Side-chain substitutions in a nanobody against YojE

The site on YojE, a protein from Bacillaceae, posed a problem of mixed chemistry. Its largely helical surface placed aliphatic and aromatic side chains close to charged and polar ones. Covering nonpolar groups can pay off when the shapes match, whereas taking water away from polar groups is costly unless they find new partners.

The target sequence, which may be one domain of the protein: MKENVRQEELLDAYLSIWNNRKVTDGGGREVLSELIHRELLDENAHPRARKPVLEKFYLCIKRVLESSLSEEMKNAIVMAYITELERL

The starting design, a nanobody (VHH) of 119 residues: QLQLVESGGGLVQPGGSLRLSCEASGFTVEDYFIYWYRQAPGKQRELVAFIFLGDGTFMADSVKGRFTISRDNAKNTVYLQMNSLRPEDTAIYYCVTVTARGRRATFYWGKGTPVTVSS

Backbone model:
Amino acid sequence: MKENVRQEELLDAYLSIWNNRKVTDGGGREVLSELIHRELLDENAHPRARKPVLEKFYLCIKRVLESSLSEEMKNAIVMAYITELERL
Amino acid sequence: QLQLVESGGGLVQPGGSLRLSCEASGFTVEDYFIYWYRQAPGKQRELVAFIFLGDGTFMADSVKGRFTISRDNAKNTVYLQMNSLRPEDTAIYYCVTVTARGRRATFYWGKGTPVTVSS
């Protein structure tokens, strides 16, 4: 429904929440999808310290909802997280 | 055994209201991510709302301001209050939870409860 949110704007909003600065190879949505995928699988943590996927999902959604992003942007990012969770 | 049973659907006129219930067994709704999706015949499913630990909620833009999701922990039940119903809301509504084992997520949903909005 939020089809007028540009993909670059969505990626920028996501990065603002996680303090990432530059991850721009390819299209904005493909990059966002990969970042969320890696985040849900906790791939940046040591394998023995990785959180379960649903715990990561909860933490990520909570951070998005608690952010200062507009409601439109929050909706779009939450949909992206749900989409990636379903692809696992 | 995780099980979800939806109820509360039915036929209602435009502008009317319904409250759907999703009663859980085999797990505690307070501890799980619970959401509603809907699917009309021949259409792709649409996320409607979710609720998670700490009372955080999300409502899809198509239903924001008209629907509310809530949880009653004593009854182990999640509700979807649907107000100002429109014909576009006609669908089968499913509540869903998800578990994970390793790197895999497993989704559970009930048989659905049909909602028809028609004059």

All structures and outcomes here were computed, so the rankings reflect predicted interfaces and not measured affinities. Residues were numbered sequentially along each chain, without an antibody numbering scheme. Each substitution was made in the binder, on the best design so far. At first that was the starting design, which the calculation could not place reliably on the target.

Trial 1. With p.Phe52Ile in CDR2, the design ranked about level with the start. Neither the aromatic ring nor the branched aliphatic side chain gave a dependable binding geometry, so there were no contacts to compare. Phe52 was retained.

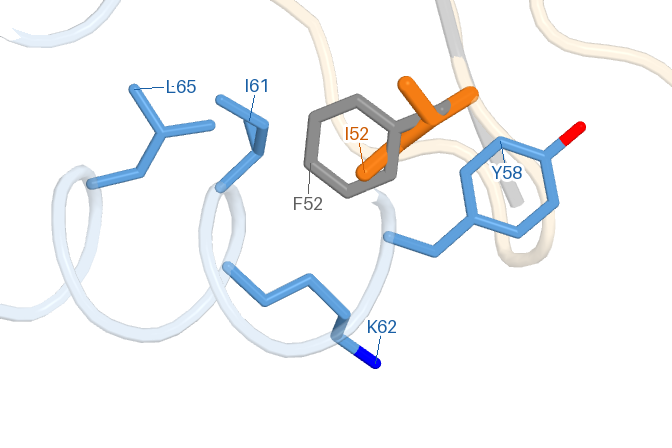
The p.Phe52Ile substitution, with the old side chain in gray, the new one in orange and target residues Tyr58, Ile61, Lys62 and Leu65 in blue. Only one of the repeated predictions is pictured each time, with dashes for its possible hydrogen bonds; the description keeps to bonds found in a majority of the models.

Trial 2. The CDR2 substitution p.Phe50Ile left predicted affinity essentially unchanged. The new isoleucine only grazed target Val78, and so light a contact apparently added little. The starting design remained the best so far.

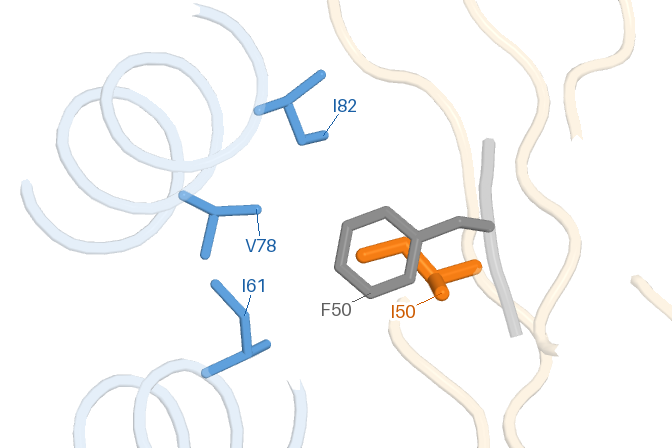
The p.Phe50Ile substitution beside target Ile61, Val78 and Ile82.

Trial 3. The calculation was indifferent to p.Met59Tyr, also in CDR2. Exchanging a flexible thioether for a phenol ring left the binder's placement unresolved, and no contacts were available to explain the result. The substitution was set aside.

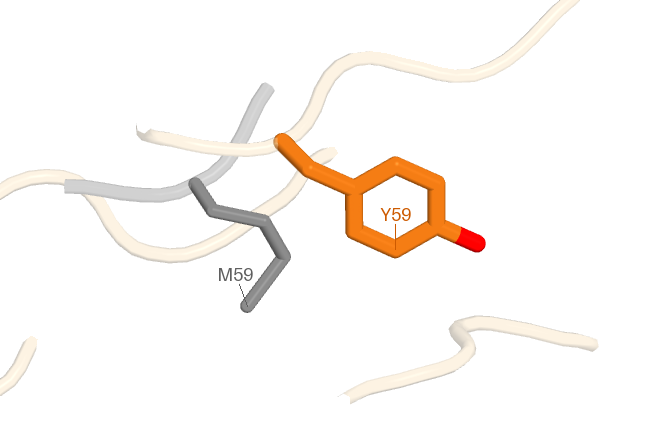
The p.Met59Tyr substitution, with no target residue close enough to be drawn.

Trial 4. In CDR1, p.Tyr32Phe made no appreciable difference to the ranking. It removed a hydroxyl while preserving the ring, and the modelled complex was uncertain either way. Tyr32 stayed.

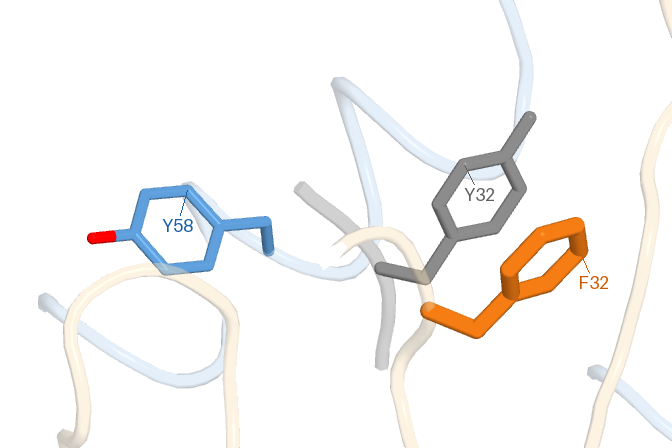
The p.Tyr32Phe substitution near target Tyr58.

Trial 5. Predicted affinity rose sharply with p.Gly56Leu in CDR2. The glycine design had lacked a reliable placement, whereas the leucine now settled against target Tyr58, Ile61, Lys62 and Leu65. An aromatic ring, aliphatic side chains and the hydrocarbon stem of a lysine can together offer a good surface for leucine. The new side chain probably supplied a nonpolar anchor that glycine could not, and this variant became the best design so far.

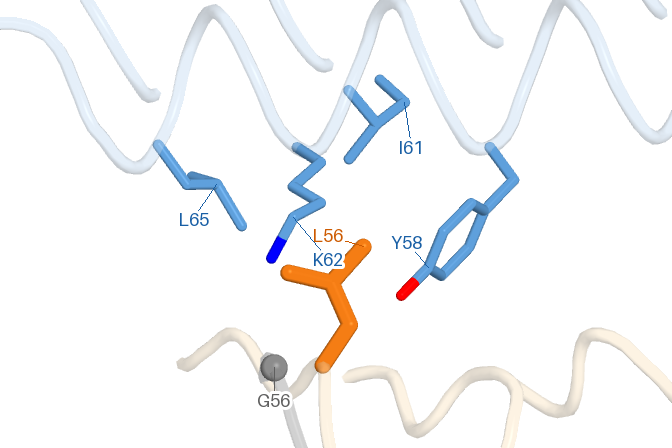
The p.Gly56Leu substitution with target Tyr58, Ile61, Lys62 and Leu65.

Trial 6. Made on the Leu56 design, p.Ala105Val in CDR3 was predicted neither to improve nor to impair binding. Alanine had just brushed target Leu85 and Leu88, and valine rested more fully against both. The closer contact did not translate into a higher rank, so Ala105 was kept.

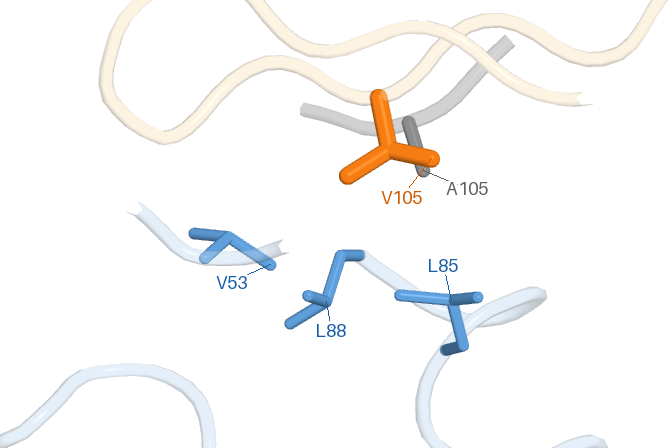
The p.Ala105Val substitution with target Val53, Leu85 and Leu88.

Trial 7. Predicted affinity fell steeply with p.Leu56Gln. Leucine had lain against target Tyr58, Ile61, Lys62 and Leu65, but with glutamine the binder could no longer be positioned with confidence. Glutamine is roughly as large as leucine and ends in a polar amide, which suggested that this patch needed nonpolar character as well as bulk. Leu56 was retained.

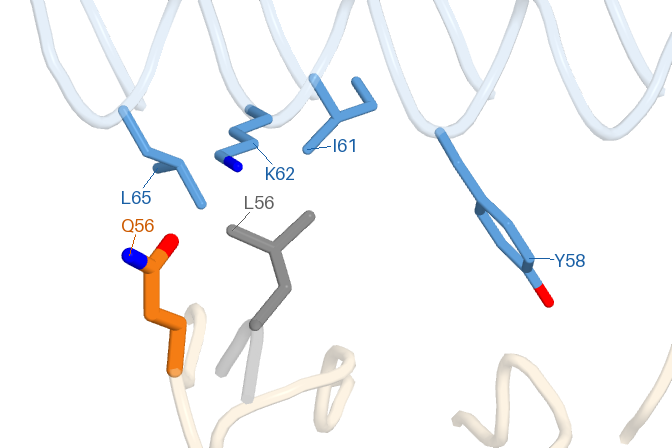
The p.Leu56Gln substitution with target Tyr58, Ile61, Lys62 and Leu65.

Trial 8. The variant carrying p.Leu56Ile ranked lower than the best design so far. Isoleucine preserved the contacts with target Tyr58 and Lys62 but lost those with Ile61 and Leu65. Because the two isomers are similarly hydrophobic, shape was the likely cause: isoleucine branches next to the backbone, while leucine carries its fork farther out. Leucine again stayed.

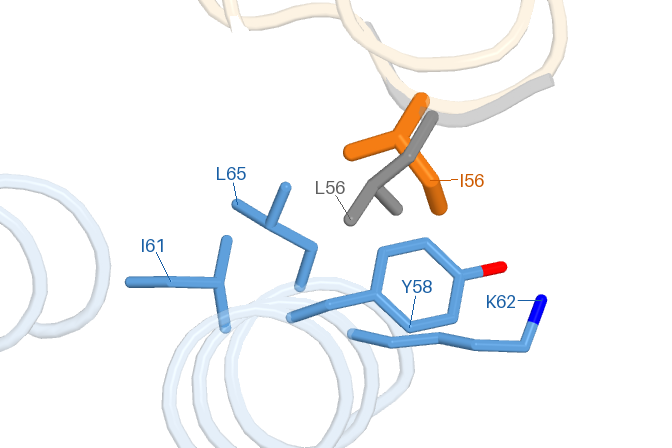
The p.Leu56Ile substitution with target Tyr58, Ile61, Lys62 and Leu65.

Trial 9. The calculation disfavored p.Phe58Ser in CDR2. The binder's phenylalanine had covered target Leu65, Asn75 and Val78, whereas serine formed hydrogen bonds to Glu71 and Asn75. The binder also shifted, separating its Phe50 from target Ile61, its Phe52 from target Phe57 and its Leu56 from target Tyr58. The new hydrogen bonds, which would have to compete with water, apparently did not repay the lost packing. Phe58 was kept.

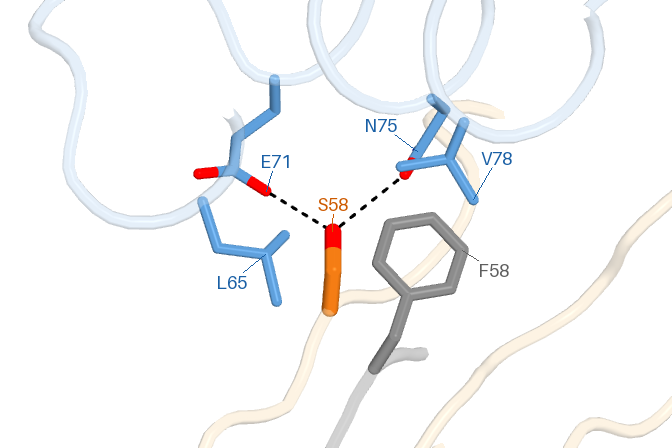
The p.Phe58Ser substitution with target Leu65, Glu71, Asn75 and Val78.

Trial 10. After p.Arg104Ser in CDR3, predicted affinity held steady. Both arginine and serine made only glancing contact with target Leu88, suggesting that neither length nor positive charge mattered much here. The substitution was not carried forward.

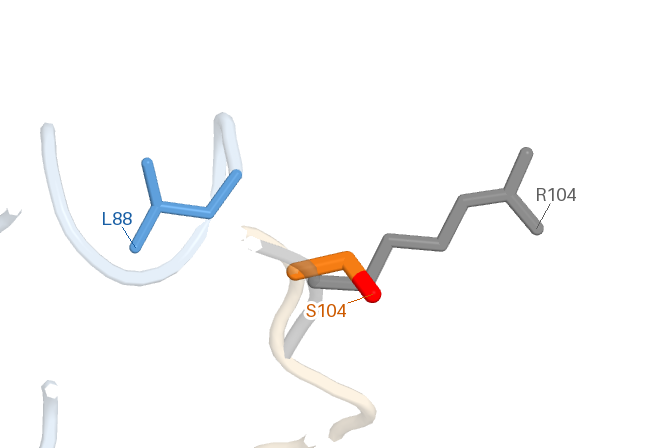
The p.Arg104Ser substitution beside target Leu88.

Trial 11. At the neighboring CDR3 position, p.Arg103Trp was predicted to impair binding. Arginine had leaned on target Leu41 and formed a salt bridge with Glu43, a loop residue. Tryptophan maintained the Leu41 contact but had no charge to offer the glutamate, and elsewhere binder Phe58 lost contact with target Val78. The missing ion pair was a plausible cause, although the lost packing may have contributed. Arg103 remained.

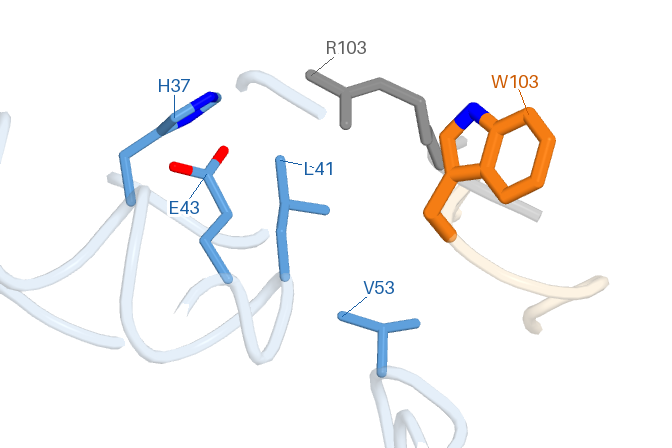
The p.Arg103Trp substitution with target His37, Leu41, Glu43 and Val53.

Trial 12. The calculation favored p.Val98Ser in CDR3. Valine had sat against target Leu54, which serine scarcely reached, so the local contact did not explain the gain. Elsewhere, binder Phe33 exchanged target Ile82 for Tyr58, binder Tyr35 and Phe50 both gained contact with Ile82, and binder Phe52 lost target Phe57. The smaller side chain may have allowed these aromatic residues to settle into a better overall arrangement. The design with Leu56 and Ser98 became the best so far.

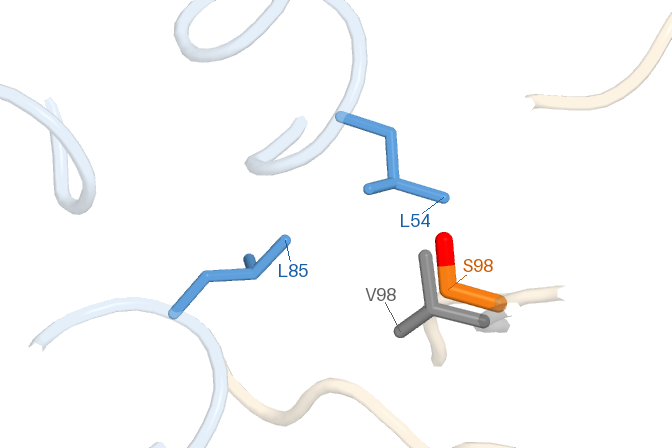
The p.Val98Ser substitution with target Leu54 and Leu85.

Trial 13. With p.Phe52Leu in CDR2, the design ranked higher. Phenylalanine had engaged only target Tyr58, whereas leucine fitted against Phe57, Tyr58 and Ile61. Contacts also formed between binder Phe33 and target Leu54, binder Phe58 and target Leu65, and binder Arg104 and target Leu88. A compact, branched side chain probably matched this helical surface better than a flat ring. Isoleucine had made no difference here in trial 1, but that design lacked Leu56, Ser98 and a reliable placement, so the isomers were not directly compared. Leu52 was carried forward.

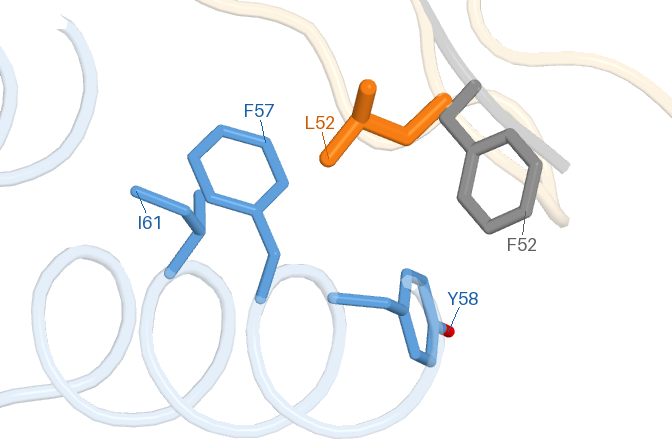
The p.Phe52Leu substitution with target Phe57, Tyr58 and Ile61.

Trial 14. Predicted affinity fell with p.Phe50Val. The phenyl ring had spanned target Ile61, Val78 and Ile82, while valine only skimmed Ile82. Binder Tyr35, Leu52 and Phe58 also lost their respective contacts with target Ile82, Phe57 and Leu65. New hydrogen bonds, from binder Asp61 to target Asn75 and between the backbones of binder Ala105 and target Leu88, did not compensate. Valine seemed too small to bridge this patch. The neutral result for isoleucine in trial 2 may have reflected a design with little ordered interface to lose. Phe50 was retained.

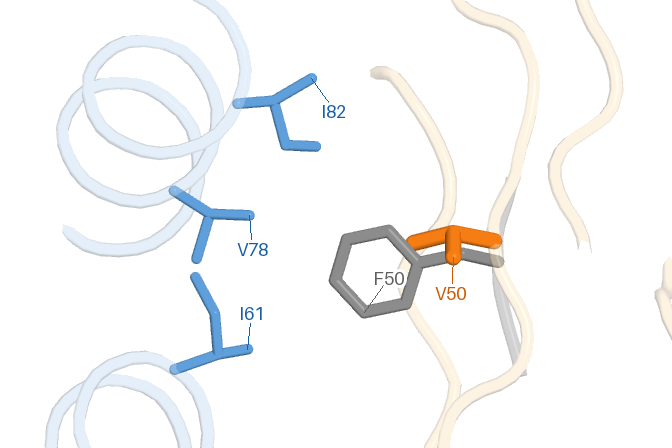
The p.Phe50Val substitution with target Ile61, Val78 and Ile82.

Trial 15. The ranking was about the same after p.Ala105Leu. Alanine had contacted target Leu85, and leucine extended to Val53, Leu54 and Leu88 as well. Binder Tyr35 gained target Leu85 and binder Asp61 formed a hydrogen bond to target Asn75, while binder Arg104 lost target Leu88. As with valine in trial 6, added contact brought no predicted benefit, for reasons the contacts did not reveal. Ala105 stayed.

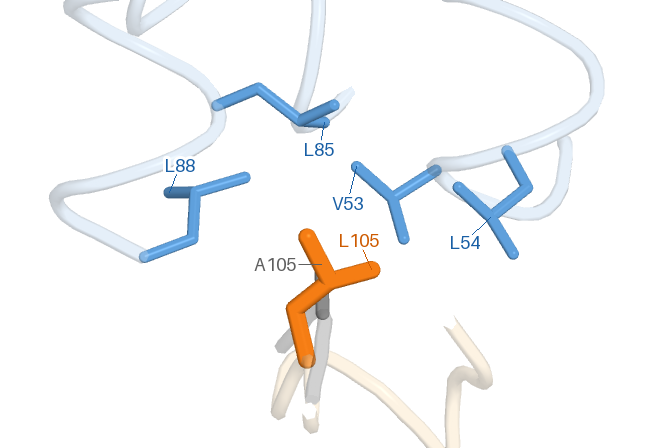
The p.Ala105Leu substitution with target Val53, Leu54, Leu85 and Leu88.

Trial 16. The CDR3 substitution p.Phe107Leu was strongly disfavored by the calculation. Phenylalanine had rested on target Leu85 and Glu86, and with leucine no trustworthy arrangement of the complex remained. Hydrophobicity alone therefore seemed insufficient here, and the reach or broad face of the ring was probably needed. Phe107 was kept.

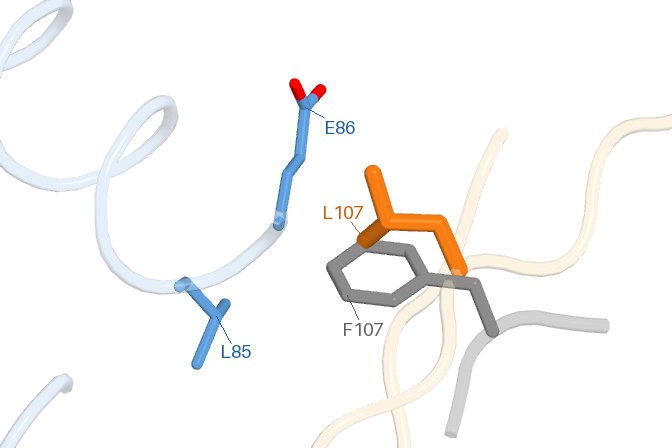
The p.Phe107Leu substitution with target Leu85 and Glu86.

The best design overall came from trial 13 and combined p.Phe52Leu, p.Gly56Leu and p.Val98Ser. It ranked far higher than the start, although its interface was predicted with only moderate confidence.

The final sequence: QLQLVESGGGLVQPGGSLRLSCEASGFTVEDYFIYWYRQAPGKQRELVAFILLGDLTFMADSVKGRFTISRDNAKNTVYLQMNSLRPEDTAIYYCVTSTARGRRATFYWGKGTPVTVSS

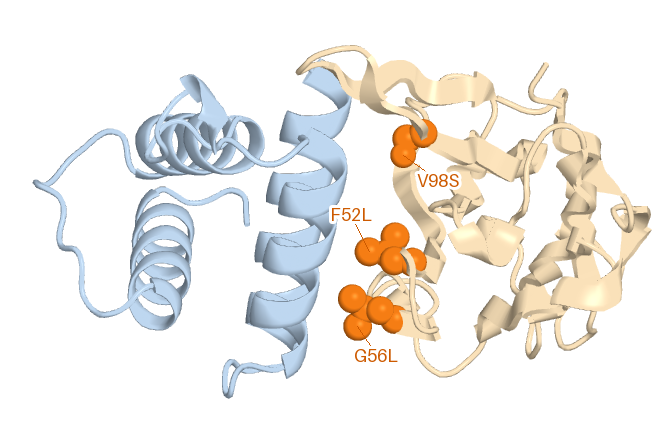
The whole final complex, with the target in pale blue, the binder in pale orange and the side chains that differ from the start as orange spheres.

Taken together, the predictions favored a binder that covered the target's helices with nonpolar side chains of particular shapes. In CDR2, these were Leu56 against target Tyr58, Lys62 and Leu65, Leu52 against target Phe57, Tyr58 and Ile61, Phe50 across target Ile61, Val78 and Ile82, and Phe58 over target Leu65, Asn75, Val78 and Met79. In CDR3, they favored the ring of Phe107 on target Leu85 and Glu86, the positive charge of Arg103 beside target Glu43, and serine over valine at position 98. Binder Phe33, Tyr35 and Leu47 added packing in the final model, and framework residues Tyr37, Asp61 and Lys64 made polar contacts with target Glu86, Asn75 and Glu71, respectively, but none of these positions was varied.

The choices to avoid, according to the calculation, were glycine, glutamine or isoleucine at binder position 56, valine at 50, serine at 58, tryptophan at 103 and leucine at 107. Positions 104 and 105 tolerated the substitutions tried without gaining from them. The predictions favored preserving the fitted nonpolar core and the Arg103 salt bridge over trading them for hydrogen bonds or extra bulk.